Target, a restriction endonuclease: MSFKIENYADLIRNAIAYFWNTRNKQLNDQINREVQDAGNRGAVTGGKQMDGFVALLTKVALDSGIPQECIYTRSNQLPGYFRPTKDWDFLIISPTKKLIAVIEFKSQVGSFGNNFNNRTEEALGSAVDLWTAFRENVFPNQNAPWVGYLMTVERCAKSTSIVRIAEPHFDVLNEFKNTSYLDRYSILCKKLILERHYTSAALLWTSDSNTYGNASEDISINTFLAAFAGHLQGVANEFK

Starting minibinder, 77 residues: PTEKARQRLLNASVRALYIALKKGKLLGISEESKEEFMEKFFSIYQEVRNLPDSGSDEDLERYRKRFEDIIRDYLSS

The site on the target was mostly helical, running from Asp10 to Lys25 and from Lys48 to Glu69, with a loop from Ile71 to Arg74 alongside. The binder lay against it with two helices. Helix 1 presented Gln7, Asn11, Val14 and Tyr18, while helix 2 presented Met38, Phe42, Tyr45 and Arg49. All structures and outcomes here were computed, and none was measured in an assay. Edits always refer to the binder, and each trial was compared with the baseline, the best design up to that point.

Trial 1 combined A12E in helix 1 with Q46E in helix 2, and the result was less likely to bind, by the model. Ala12 had only grazed the target's Gln68, and Gln46 had rested against the target's Lys48. With two new negative charges, the binder could not be placed with confidence, so there were no new contacts to show which edit mattered.

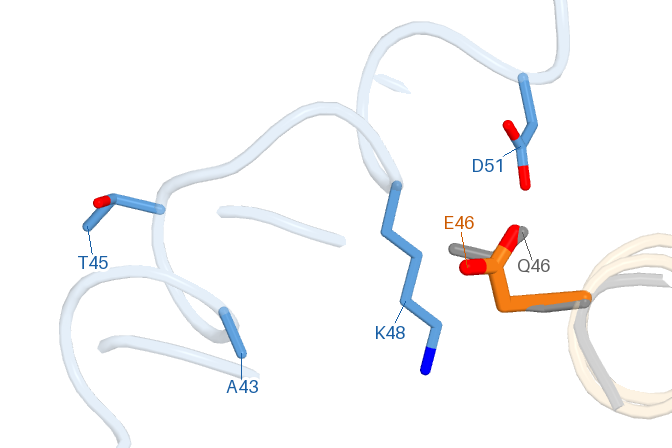
Q46E near target Lys48 and Asp51, with the old side chain in gray, the new one in orange and target residues in blue. These views use one predicted model apiece and draw its polar contacts as dashes; a bond that most other predictions lack is treated as absent in the text.

Trial 2 paired Q46E with E39D, both in helix 2, and gave a better predicted binder. Glu46 gave up the contact with target Lys48, and position 39 had no lasting partner before or after. The pose moved: the binder's Tyr18 gained packing against target Ala55 and a hydrogen bond to the Leu56 backbone, while its Gln7 lost its hold on target Glu69 and the Ile71 backbone. Better seating of Tyr18 may explain the gain, though neither edit could be credited alone. Both entered the baseline.

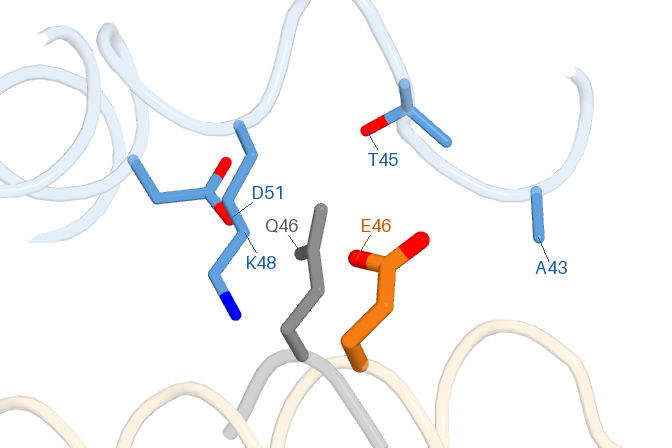
Q46E with target Ala43, Thr45, Lys48 and Asp51.

Y18I, in trial 3, made the design far inferior by the score. The helix 1 tyrosine had lain against target Leu11 and Ala55 while hydrogen bonding to the Leu56 backbone, and the variant had no reliable pose. Isoleucine is hydrophobic too, but it is shorter and has no hydroxyl, so it probably could neither fill that space nor anchor itself there.

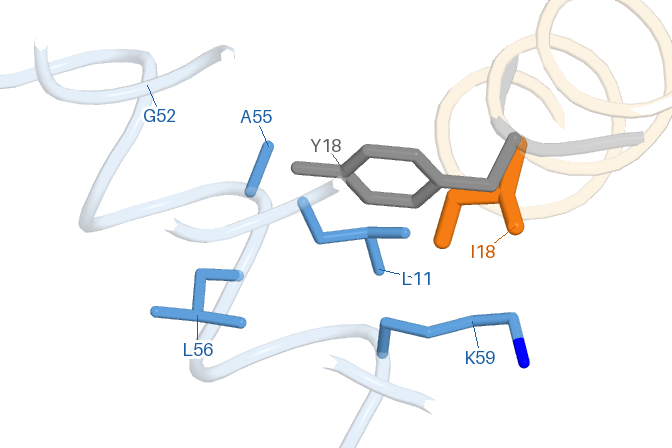
Y18I laid onto the earlier pose, with target Leu11, Ala55, Leu56 and Lys59.

Trial 4 tested L17Y in helix 1, which the model judged more likely to bind. Neither leucine nor tyrosine kept a steady contact with the target, so the contacts did not explain the result. The pose shifted, which may point to an indirect effect on how the helices sat. Tyr17 was carried forward.

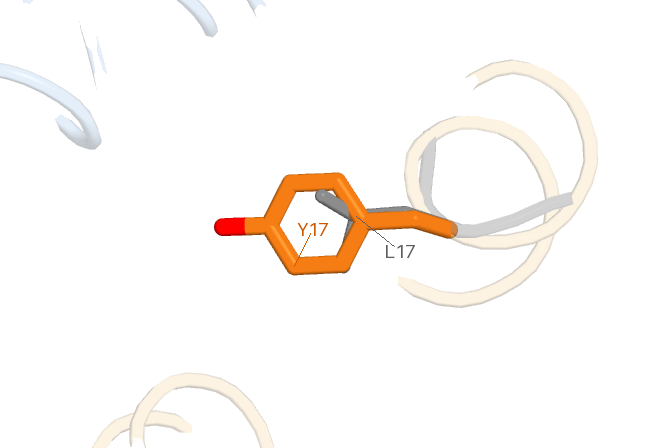
L17Y, with no target residue close enough to draw.

In trial 5, A12E and F42L produced a much poorer predicted binder. Glu12 formed a hydrogen bond to target Gln68. On helix 2, Phe42 had covered the target's Tyr18, Asp51, Gly52 and Ala55, but leucine reached only Tyr18 and Gly52. The binder's Asn11 also came away from target Thr58. Losing the broad ring was a plausible cause, although this pair could not establish it.

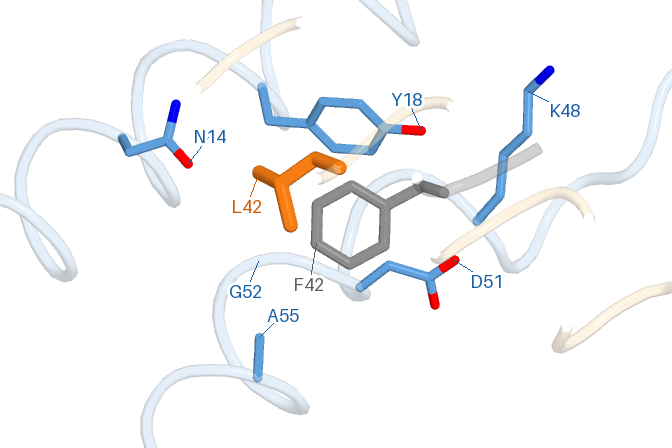
F42L with target Asn14, Tyr18, Asp51, Gly52 and Ala55.

D39I and F42Y came together in trial 6, and the design was far less likely to bind, by the model. In the baseline, Asp39 had by then formed a salt bridge with target Lys25, which isoleucine traded for packing on Asn21. Tyr42 kept the phenylalanine's partners and added a hydrogen bond to target Asn14, but the binder's Tyr18 lost Ala55 and the Leu56 backbone. Either the missing charge or the need to accommodate a hydroxyl could have been responsible.

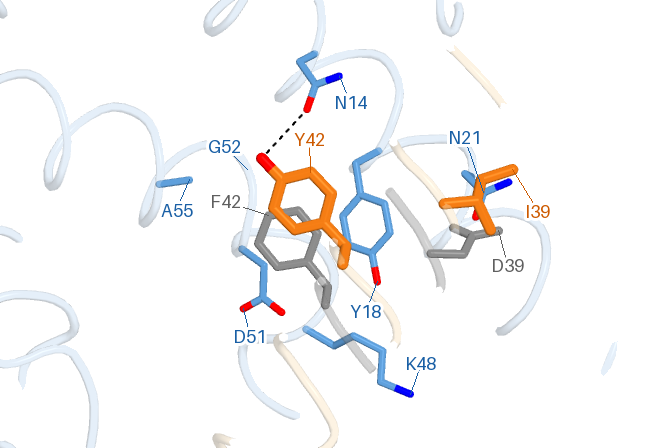
F42Y and D39I with target Asn14, Tyr18, Asn21, Asp51, Gly52 and Ala55.

Trial 7 was N11F, and it proved greatly inferior by the score. Asn11 had nestled among target Thr58, Gln68 and Ile71, hydrogen bonding to the backbone of the last two. With phenylalanine, the model found no convincing arrangement. An amide suits exposed backbone groups, whereas the ring could not make those bonds and was probably too bulky.

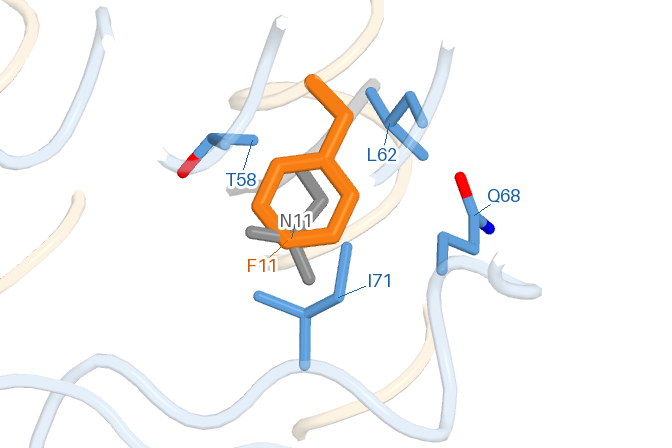
N11F with target Thr58, Leu62, Gln68 and Ile71.

For trial 8, R6H and F42M yielded a far poorer predicted binder. His6 in helix 1 replaced an awkward pairing of Arg6 and target Arg74, both positive, with a hydrogen bond. Met42 still met target Tyr18, Asp51 and Gly52 but fell short of Ala55. The pose moved, and the binder's Tyr18 again lost Ala55 and Leu56. A flexible chain may have been a weak substitute for the flat ring, though His6 could have contributed.

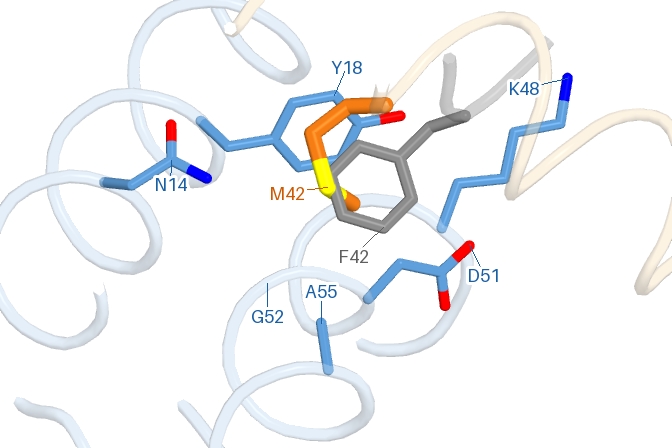
F42M with target Tyr18, Asp51, Gly52 and Ala55.

Trial 9 joined K23E to F42L, leaving the design much less likely to bind, by the model. Position 23, in helix 1, had no regular target partner with either charge. Leu42 touched target Asn14, Tyr18 and Gly52 but missed Asp51 and Ala55, so the visible loss again centred on that patch.

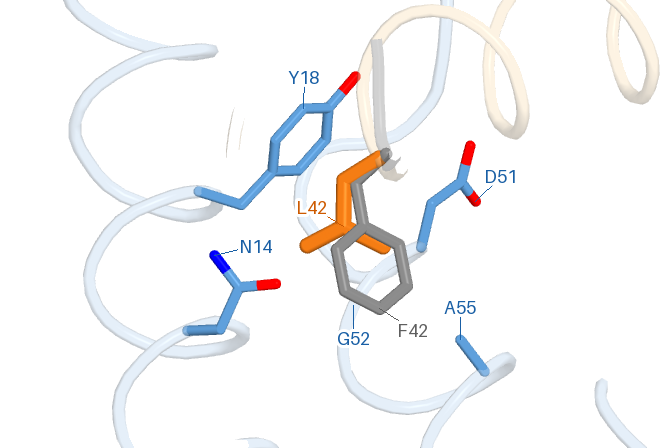
F42L with target Asn14, Tyr18, Asp51, Gly52 and Ala55, the old binder laid onto the new pose.

Trial 10 made F42L alone, and it was far inferior by the score. Leucine once more left target Asp51 and Ala55 uncovered. On helix 1, Asn11 lost target Thr58 and Tyr18 lost target Leu11. This edit was therefore enough for a large drop without A12E or K23E. Glycine and alanine leave a shallow surface on a helix, and phenylalanine probably had the right shape to cover it while also meeting the target's tyrosine.

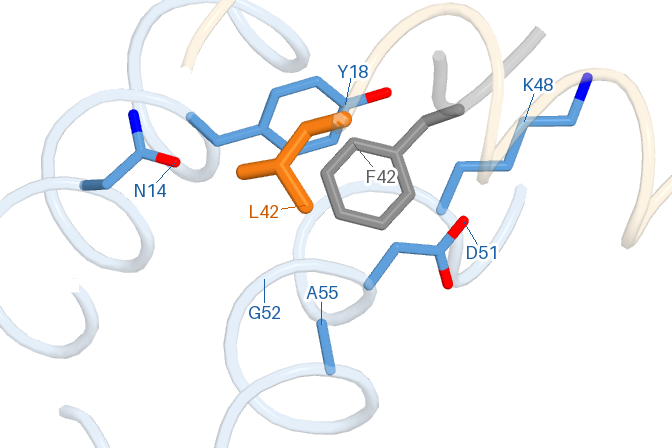
F42L with target Asn14, Tyr18, Lys48, Asp51, Gly52 and Ala55.

With T2S and Q7R, trial 11 gave a better predicted binder. Position 2, in the loop before helix 1, held no steady contact either way. Gln7 had been left touching only target Tyr72. Arg7 kept that packing, added a hydrogen bond to Tyr72, and reached target Glu69, lying against it and bonding to its backbone. A long hydrogen bond donor suited this stretch and was the likelier source of the gain, though it was not tested alone. Both edits joined the baseline.

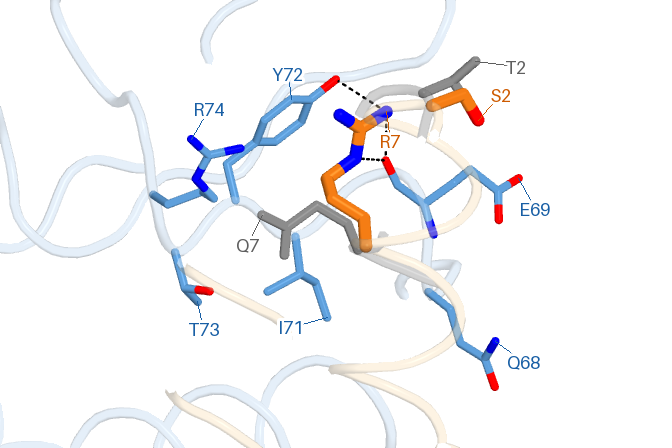
Q7R and T2S with target Glu69, Ile71, Tyr72 and Arg74.

Trial 12, I19L with E35L, came out about as likely to bind as the baseline, by the model. Position 19 in helix 1 stayed clear of the target. On helix 2, Leu35 exchanged the glutamate's hydrogen bond to target Asn21 for packing on Ala17 and Asn21, while the binder's Asp53 lost a salt bridge to target Arg74. Gains and losses may have cancelled, and neither edit was kept.

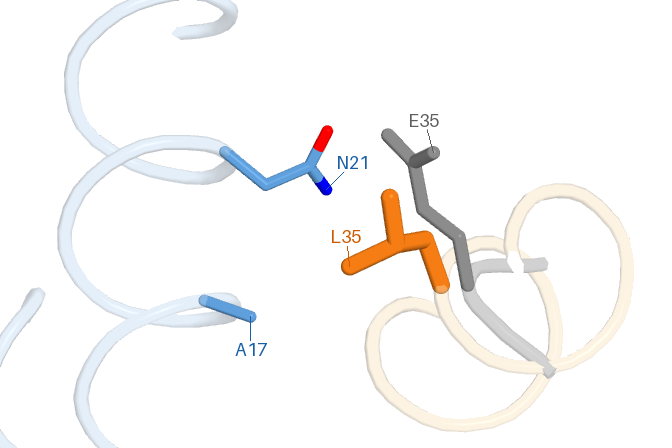
E35L with target Ala17 and Asn21.

E3Y and V14D, both in helix 1, made trial 13 a much poorer predicted binder. Glu3 had formed a salt bridge with target Arg74, and Val14 had sat snugly on target Ala55 and Thr58. No dependable pose remained. Burying a carboxylate against those small side chains would probably be costly, but the salt bridge was removed at the same time.

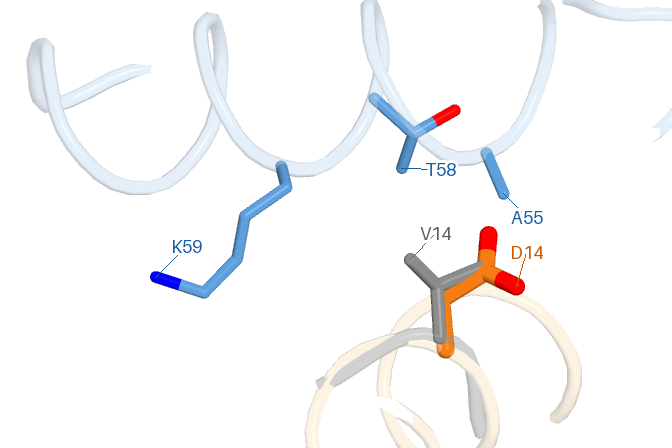
V14D laid onto the earlier pose, with target Ala55, Thr58 and Lys59.

Trial 14 introduced I44L in helix 2 and was essentially level by the score. Neither residue engaged the target steadily, and the only addition was the binder's Glu46 touching target Asp51. That fitted a conservative swap outside the interface, and the baseline stayed as it was.

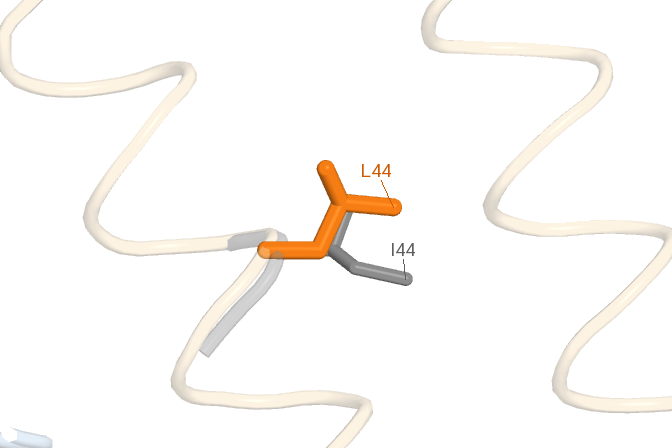
I44L, with no target residue near enough to draw.

In trial 15, R7K and Y18M left the binder far less likely to bind, by the model. Arg7 had bonded to target Glu69 and Tyr72, while the binder's Tyr18 had lain against Leu11, Ala55 and Lys59 and bonded to the Leu56 backbone. The variant's placement was uncertain. Lysine keeps the charge but offers fewer hydrogen bond donors, and methionine lacks both ring and hydroxyl. The result agreed with Y18I, without separating the two edits.

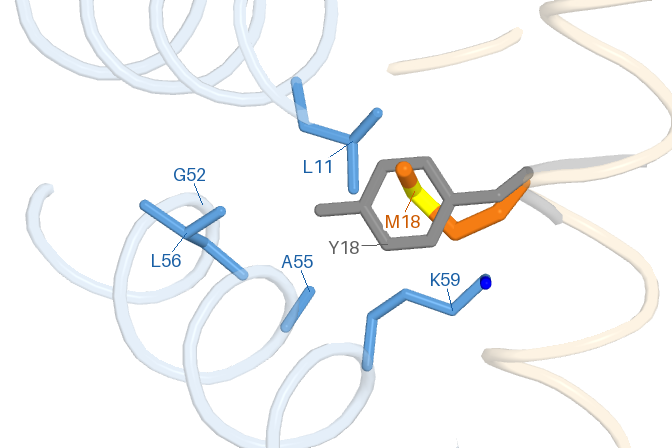
Y18M laid onto the earlier pose, with target Leu11, Ala55, Leu56 and Lys59.

Trial 16 changed helix 2 with E35K and E46A, and was far inferior by the score. Lys35 lost the hydrogen bond to target Asn21 and hardly reached it. Ala46 removed a like-charge pairing with target Asp51 but made little contact itself. Farther away, the binder's Arg7 lost its packing on target Glu69 and its bond to Tyr72. Since Leu35 had been tolerated, the missing Asn21 bond alone seemed an unlikely cause. Lost packing or the more positive helix may have mattered.

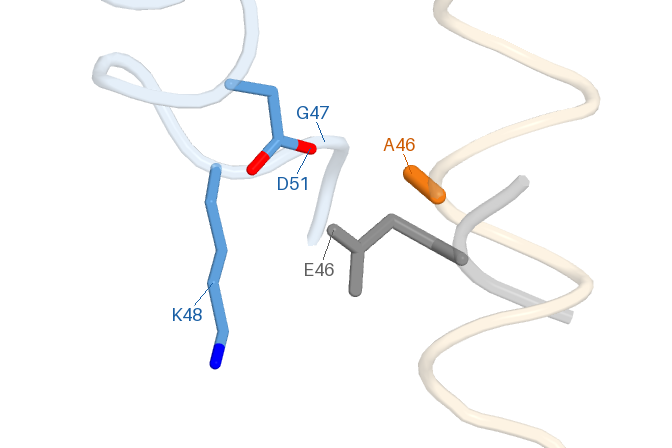
E46A with target Gly47, Lys48 and Asp51.

S43D, in trial 17, gave neither a better nor a poorer predicted binder. Ser43 on helix 2 had just brushed target Lys48, and aspartate formed a salt bridge with it. Charge pairs at an interface edge compete with water and often add little, which may be why this one made no clear difference. It was not kept.

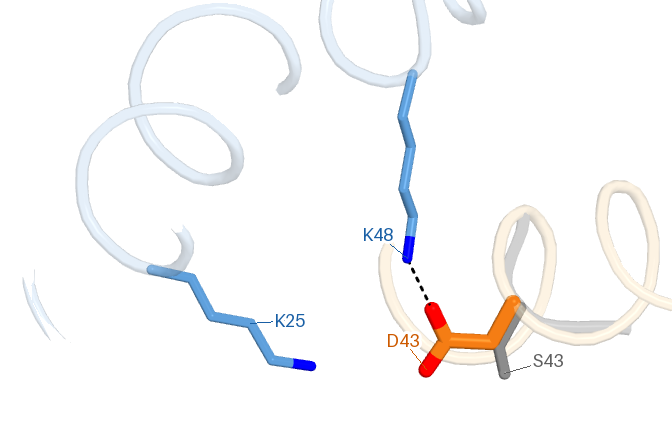
S43D with target Lys25 and Lys48.

Trial 18 combined R7Y and R8Q in helix 1, and the design became much less likely to bind, by the model. Both arginines had lain against target Glu69, with Arg7 also bonding to Tyr72 and the backbone of Arg8 bonding to Gln68. The variant could not be positioned reliably. Removing both positive charges beside a glutamate, along with Arg7's reach, was a plausible cause, but the edits' shares were unknown.

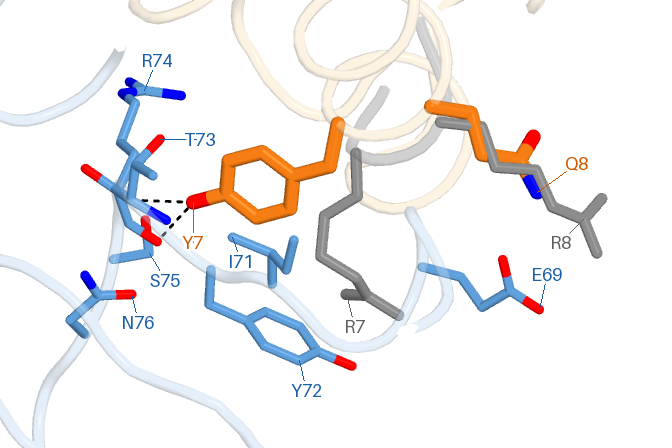
R7Y and R8Q with target Glu69, Ile71, Tyr72 and Arg74.

The best design overall was the baseline from trial 11, carrying T2S, Q7R, L17Y, E39D and Q46E. It was a far better predicted binder than the start, with a confidently modelled interface.

Final sequence: PSEKARRRLLNASVRAYYIALKKGKLLGISEESKEEFMDKFFSIYEEVRNLPDSGSDEDLERYRKRFEDIIRDYLSS

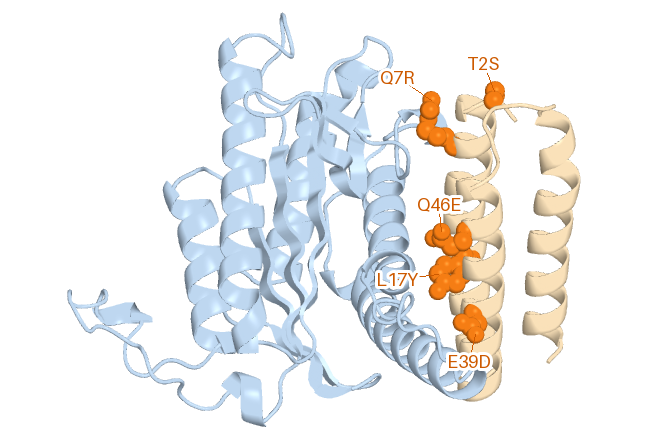
The final complex, with the target in pale blue, the binder in pale orange and the side chains that differ from the start as orange spheres.

For this target, the predictions favored three binder residues most clearly, each supported by a single edit. Phe42 supplied a flat ring over target Tyr18, Asp51, Gly52 and Ala55. The binder's Tyr18 combined packing on target Leu11, Ala55 and Lys59 with a hydrogen bond to the Leu56 backbone. Asn11 offered a compact amide to the backbone of target Gln68 and Ile71. Paired edits also suggested a small hydrophobic residue at binder position 14, arginine at 7 and 8 beside target Glu69, and acids at 3 and 39 facing target Arg74 and Lys25. Tyr17 was favored too, for reasons the contacts left unclear.

The predictions argued against aliphatic replacements at binder positions 18 and 42, a bulky ring at 11 and, less certainly, tyrosine at 42, a buried charge at 14 or a more positive helix 2. An extra hydrogen bond or salt bridge at the edge did not by itself make a better predicted binder, and the favored designs kept the central packing intact.